Client: A tyrosine on one of the target's strands hydrogen-bonds to the histidine that ends my 63-residue minibinder, amid many hydrophobic side chains. The target is a fatty acid-binding protein-like protein from Nicrophorus vespilloides.

Target sequence: MVQIAGVYQHQKNENLKEFVMAIGENAEFATKADAATSSMEFVVSGDNYTVKNVYPDKTVTFSFTLGAEFDDPMPTGISFKSVATLNGNTIAVKTFLNGAQIGYRNYDFSDSGCVITMGATATTHVAKRIYSRQ

Starting binder: MTEEEKEKREEKKAALKIVKEALKYLDENPGENSEEIKKRLRAIKANLEFYLEHGMPPGFFAH

Predicted structure:
Amino acid sequence: MVQIAGVYQHQKNENLKEFVMAIGENAEFATKADAATSSMEFVVSGDNYTVKNVYPDKTVTFSFTLGAEFDDPMPTGISFKSVATLNGNTIAVKTFLNGAQIGYRNYDFSDSGCVITMGATATTHVAKRIYSRQ
Amino acid sequence: MTEEEKEKREEKKAALKIVKEALKYLDENPGENSEEIKKRLRAIKANLEFYLEHGMPPGFFAH
Repeated sequence: MVQIAGVYQHQKNENLKEFVMAIGENAEFATKADAATSSMEFVVSGDNYTVKNVYPDKTVTFSFTLGAEFDDPMPTGISFKSVATLNGNTIAVKTFLNGAQIGYRNYDFSDSGCVITMGATATTHVAKRIYSRQ
Repeated sequence: MTEEEKEKREEKKAALKIVKEALKYLDENPGENSEEIKKRLRAIKANLEFYLEHGMPPGFFAH
């Protein structure tokens, strides 16, 4: 079992600009989202997780218990309802709006870091954010 | 509200109407792939409703 707790540094993205545009954001916003770098910290206590994302201009923090619905803040400041589960070295998060699943993200942890894979139910585009372990 | 913003809102309203009609059709005419198609349409519906209520897309993507 890989250690999930720790600090991760953003290294690069795959297909993120295209994904953000496919979910309805304009090209200017998508370009900024693709250019953004962050550090990401996981704090783990049993089934309880706190994730702190530090960007140059803001910090976004959220907490969850595995299997329980939680308030999931987006970079826009609006929150959705999400549920997280753990399978091996992967935390899988499903996100809902008005009772419909609109997307997901999977955190794949390894000795080298964390790869976040994300998708939305309304598009076939898939994106990644790739972090190295600090 | 600018004329461009009004046009975008009318486009979203028209799209929402079409999505609702498609969902109704699939409810009344179930087929082999109806549930998969409806799942996708419900997500699109949710995104459009959010835009019309808030003036912006939901902005769903990972941190």

Consultant: That is the target's Y55. The binder meets the site with its second helix and the loop forming its tail. Every structure here, and every gain, loss or tie, is a computational estimate, not a measurement.

Client: What about F60Y? In the tail, F60 lies against target F19, M74, T95, G103 and Y104.

Consultant: It ranks better and becomes the best design so far. Y60 loses F19 but hydrogen-bonds to the backbone of Y104, while the binder's H63 backbone gains a bond to target R129. These bonds may outweigh the lost contact in this setting.

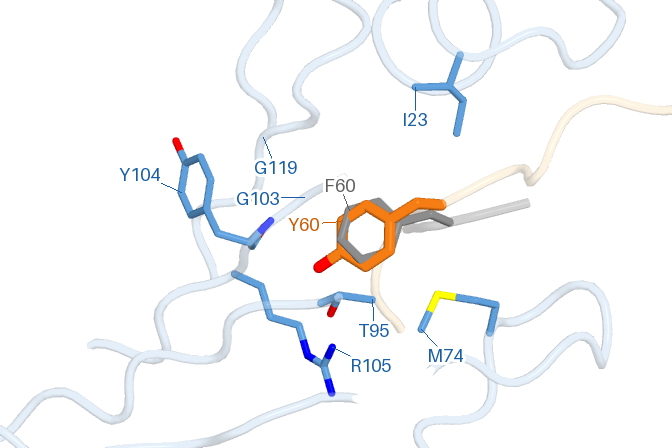
F60Y near target M74, T95 and Y104, with the old side chain gray, the new one orange and target residues blue. Dashes in these pictures mark polar contacts in a single prediction; the text follows the consensus of the predictions, so the two can differ.

Client: Next is A46P+E49H+P57A. On the helix, A46 touches target L97 and E49 hydrogen-bonds to N98; in the tail, P57 rests on target G24.

Consultant: This is predicted to be very damaging, and no reliable bound arrangement emerges. Proline lacks the backbone NH a helix needs, making A46P a suspect, though the changes are not separated.

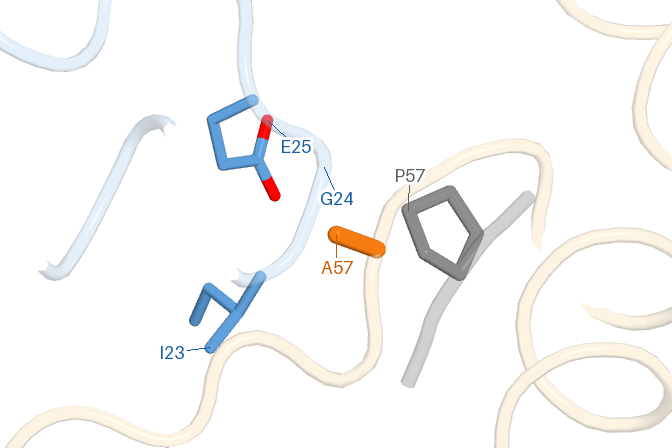
P57A beside target I23, G24 and E25.

Client: And F61Y? F61 nestles among target F19, V20, I23, F29, A33 and P75.

Consultant: It scores below the best design so far. Y61 loses F19 and I23. With tyrosine already at binder position 60, another hydroxyl may be hard to accommodate in these oily surroundings.

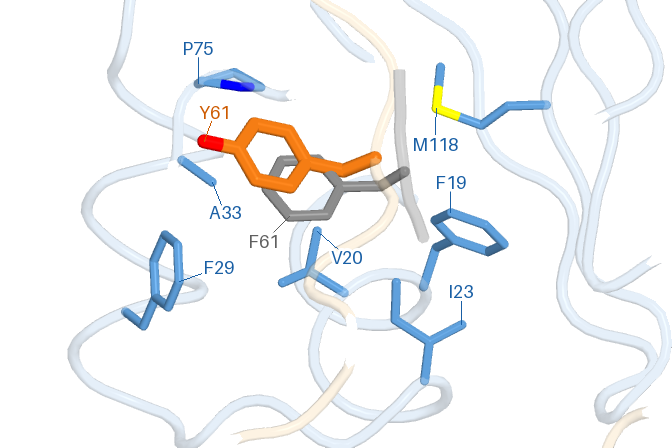
F61Y among target F19, V20, I23 and F29.

Client: Consider R40S+A46M+H63L. R40 touches target T121, and A46 touches L97. H63 contacts target N53, V60, M74 and P75, and hydrogen-bonds to Y55, the P73 backbone and, through its own backbone, R129 and Y131.

Consultant: The variant ranks far worse, with no trustworthy placement on the target. Leucine cannot make histidine's side-chain hydrogen bonds, which could contribute, but the other changes may too.

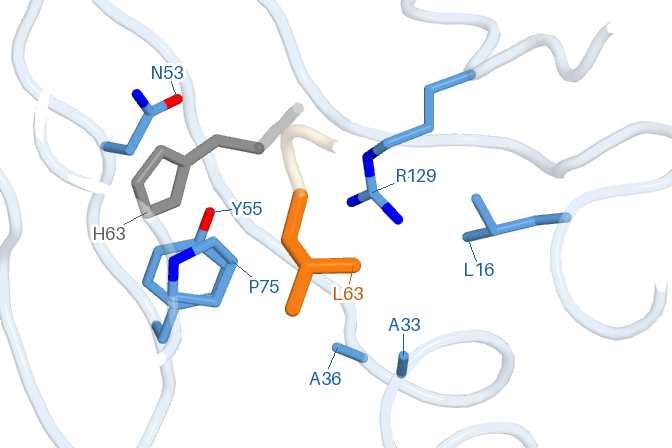
H63L near target N53, Y55 and R129.

Client: What does A46G do alone, removing the methyl that meets target L97?

Consultant: It is predicted to impair binding severely, leaving the complex uncertain. Glycine offers L97 no side chain and makes helices more flexible, so both packing and shape probably suffer.

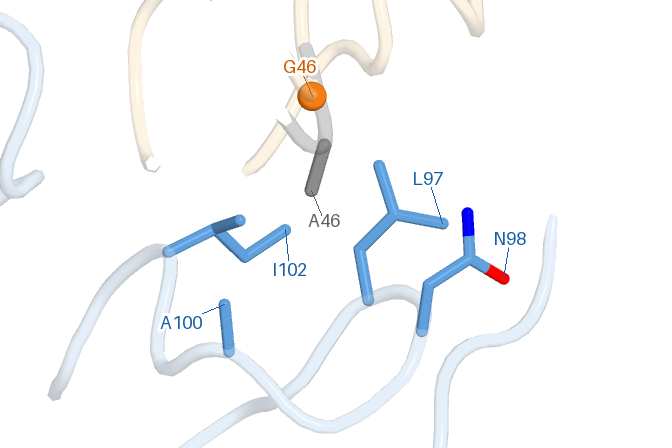
A46G beside target L97, N98 and I102.

Client: How about E49K, at the glutamate that bonds to target N98?

Consultant: That is a poorer predicted binder. K49 makes no lasting contact with the target. Glutamate can accept a hydrogen bond from asparagine's amide, and lysine apparently finds no substitute.

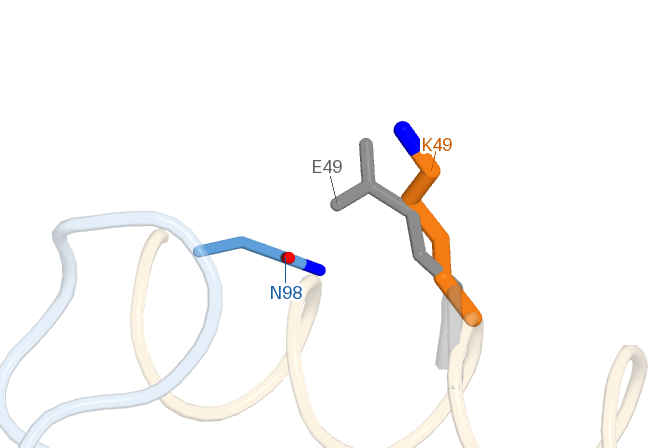
E49K next to target N98.

Client: Then F50M, where the helix sets a ring against target I78 and L97?

Consultant: It scores far below the best design so far, and its position cannot be modelled with confidence. Methionine is also hydrophobic, so the patch may need the broad, rigid ring.

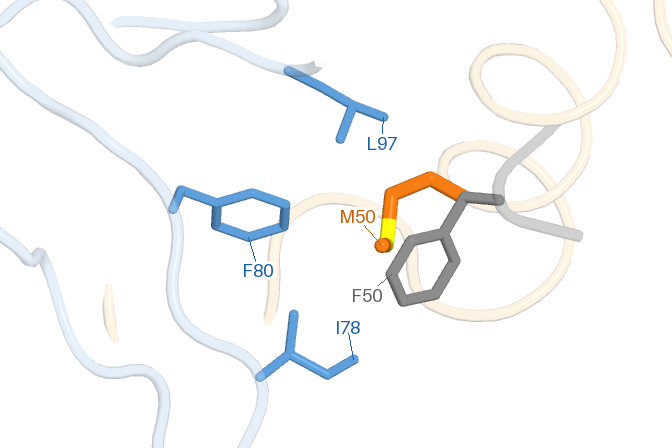
F50M facing target I78, F80 and L97.

Client: Now P58A+Y60F+F61Y. P58 touches target F80 and L97, Y60 bonds to the target's Y104 backbone, and F61 sits in the cluster around target V20 and F29.

Consultant: The combination is predicted to be advantageous, and all its changes carry forward. A58 keeps only F80, F60 trades the hydrogen bond for F19, and Y61 holds all of F61's contacts. Binder I44 also gains target A122, and P57 gains E25. Perhaps Y61 fits better beside phenylalanine, or alanine lets the tail settle; no single change can take the credit.

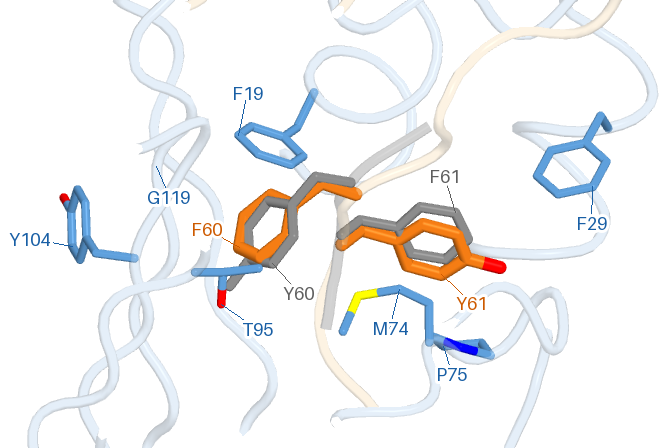
Y60F+F61Y near target F19, F29, M74 and Y104.

Client: From there, R40E+A46Y+N47D? R40 grazes target T121 and A122, A46 meets L97, and N47 brushes L97, I102 and A122.

Consultant: It ranks much worse and yields no dependable complex. Tyrosine may crowd alanine's spot, or the new acids may suit this largely nonpolar surface poorly.

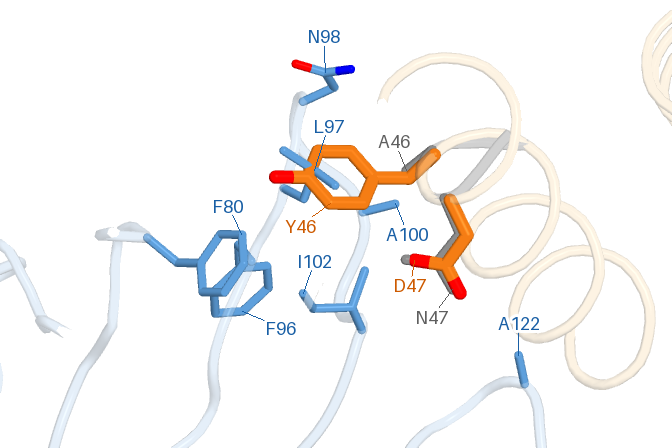
A46Y+N47D laid onto the earlier design's pose, near target L97, I102 and A122.

Client: What about F60Y on this background? F60 again touches target F19, M74, T95, G103 and Y104.

Consultant: Here it is predicted to be strongly damaging. Y60 bonds to the Y104 backbone and adds F80, but loses F19. Binder H63 gains target M74 and loses its bond to Y55. Both variants with tyrosine at 60 and 61 rank worse, suggesting the site accommodates either hydroxyl more readily than the pair.

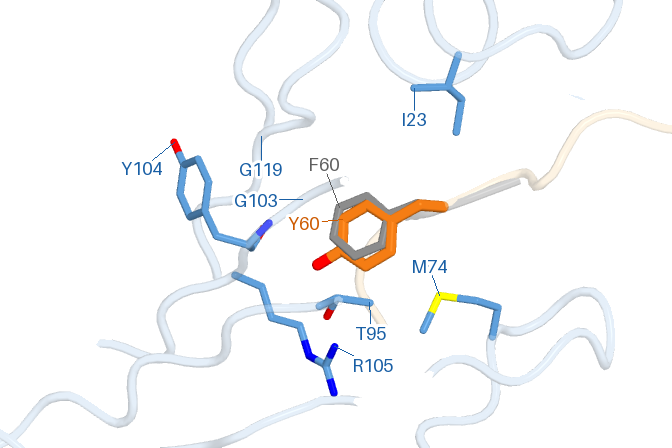
F60Y near target M74, G103 and Y104.

Client: Next, K39E+R42Q+A46H. K39 only skims target T121, R42 skims A100, and A46 touches L97.

Consultant: This is a much poorer predicted binder, with no convincing docked structure. Histidine may be too bulky or polar against L97, although the lost positive charges could also matter.

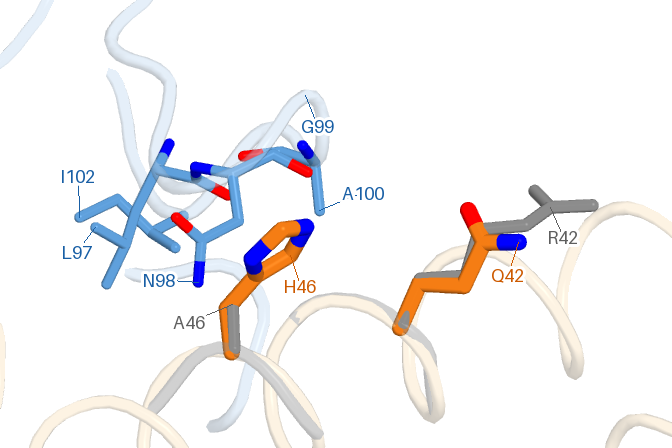
A46H+R42Q laid onto the earlier design's pose, beside target L97, A100 and I102.

Client: And F50L+A58S+H63F? F50 covers target I78 and L97, A58 touches F80, and H63 has its hydrogen bonds around target Y55.

Consultant: It scores far below the best design so far, and where it would sit is unclear. It removes the ring at 50, puts a hydroxyl by F80 and gives up histidine's polar side chain; any of these could be costly.

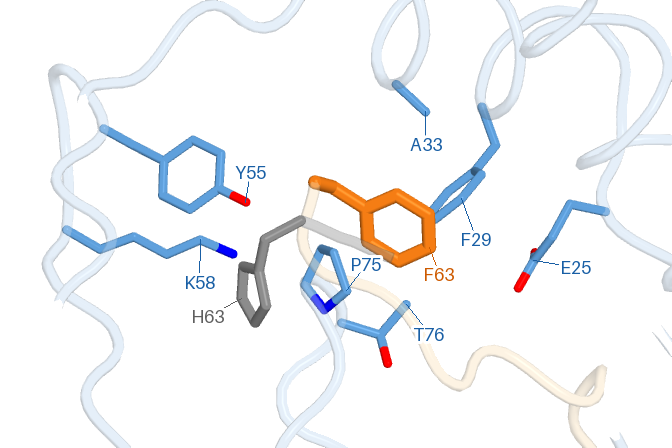
H63F laid onto the earlier design's pose, near target F29, Y55 and P75.

Client: How does K39L fare, given K39's marginal contact with target T121?

Consultant: It is predicted to impair binding greatly. L39 grazes T121 just as lysine does, so the contacts do not explain the drop.

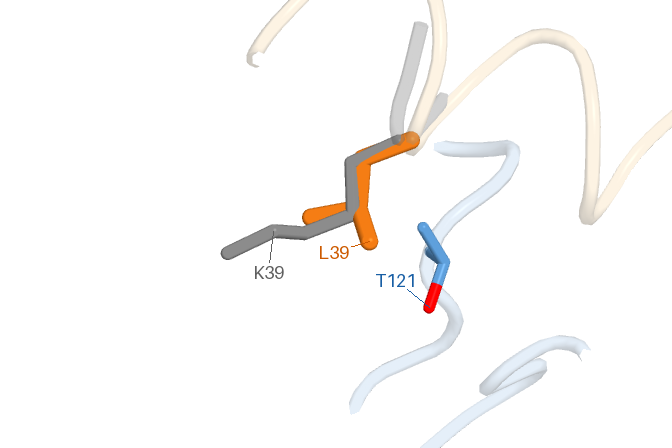
K39L near target T121.

Client: Take P57H+A58E+Y61I. P57 rests on target G24 and E25, A58 on F80, and Y61 on F19, V20, I23, F29, A33 and P75.

Consultant: That ranks far worse. H57 adds a bond to the G24 backbone and E58 keeps F80, while binder M56 gains target I78 and F60 gains F80. But I61 retains only V20 and F29. An underfilled pocket or a charge against F80 might outweigh the gains.

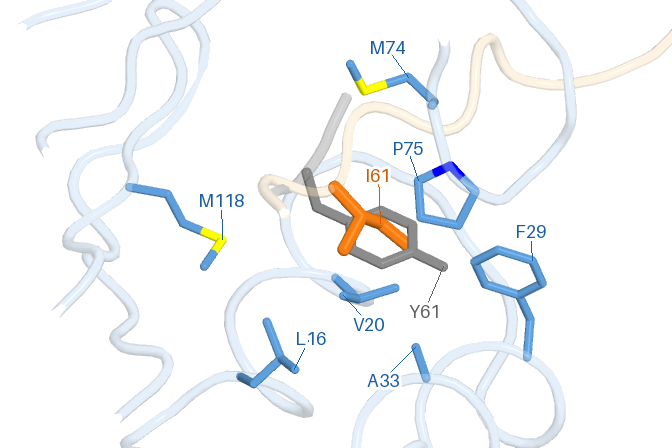
Y61I among target V20, F29, A33 and P75.

Client: What of G59S? This tail glycine lightly brushes target I23, E25, M74 and T76.

Consultant: It is predicted to improve binding and is kept. S59 lies against E25 and hydrogen-bonds to it, though binder Y61 loses target I23. A small hydroxyl probably suits this acidic neighbor without crowding the tail.

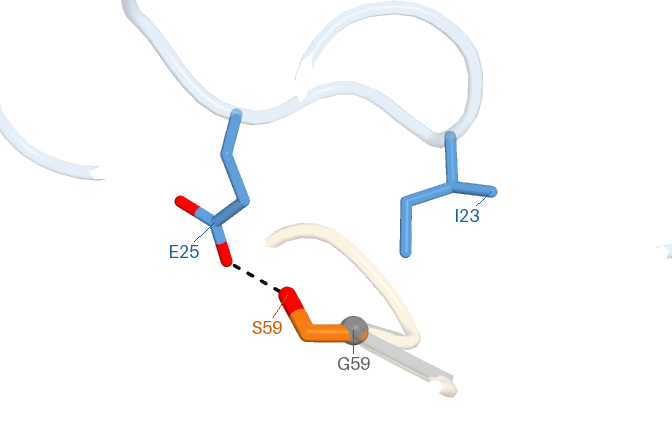
G59S beside target I23 and E25.

Client: And G31E, in a binder loop with no persistent target contact?

Consultant: It is predicted to be highly damaging. E31 has no lasting contact either, so the interface offers no explanation. The loop might need glycine's backbone freedom.

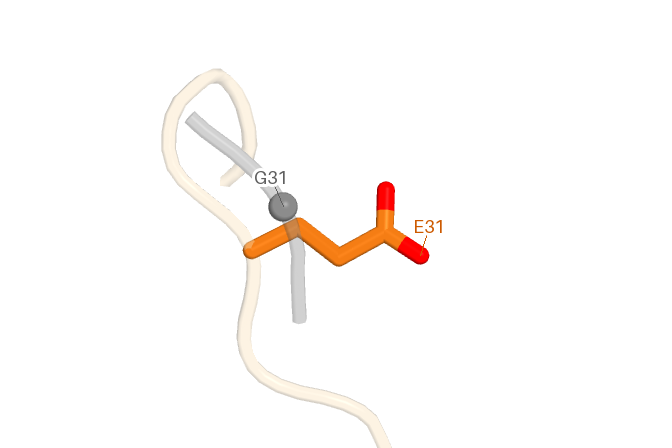
G31E, with no target residue close enough to draw.

Client: Which design comes out best overall?

Consultant: The one carrying P58A+G59S+F61Y relative to the start. It ranks far better than the starting binder, and its interface is predicted with confidence.

Final binder: MTEEEKEKREEKKAALKIVKEALKYLDENPGENSEEIKKRLRAIKANLEFYLEHGMPASFYAH

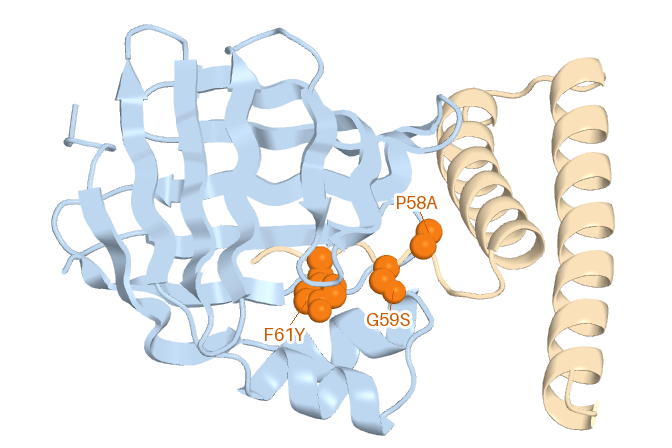
The whole final complex, with the target pale blue, the binder pale orange and side chains that differ from the start as orange spheres.

Client: So what does this target want from a binder?

Consultant: The predictions favor a tail with aromatic rings at 60 and 61, best as F60 against target F19 and M74 and Y61 against V20 and F29. Before them come A58 on target F80 and a small hydrogen-bond donor, S59, for E25. H63 ties the end to target Y55, R129 and Y131, though it is never changed alone.

On the helix, they favor alanine at 46 against target L97, glutamate at 49 for N98, and phenylalanine at 50 over I78 and L97. They disfavor adjacent tyrosines at 60 and 61, glycine at 46, lysine at 49 and methionine at 50. Larger residues or proline at 46 also fare badly, but appear only in combinations. Keep binder K39 and G31 as well, since sparse contact does not make a position free to change.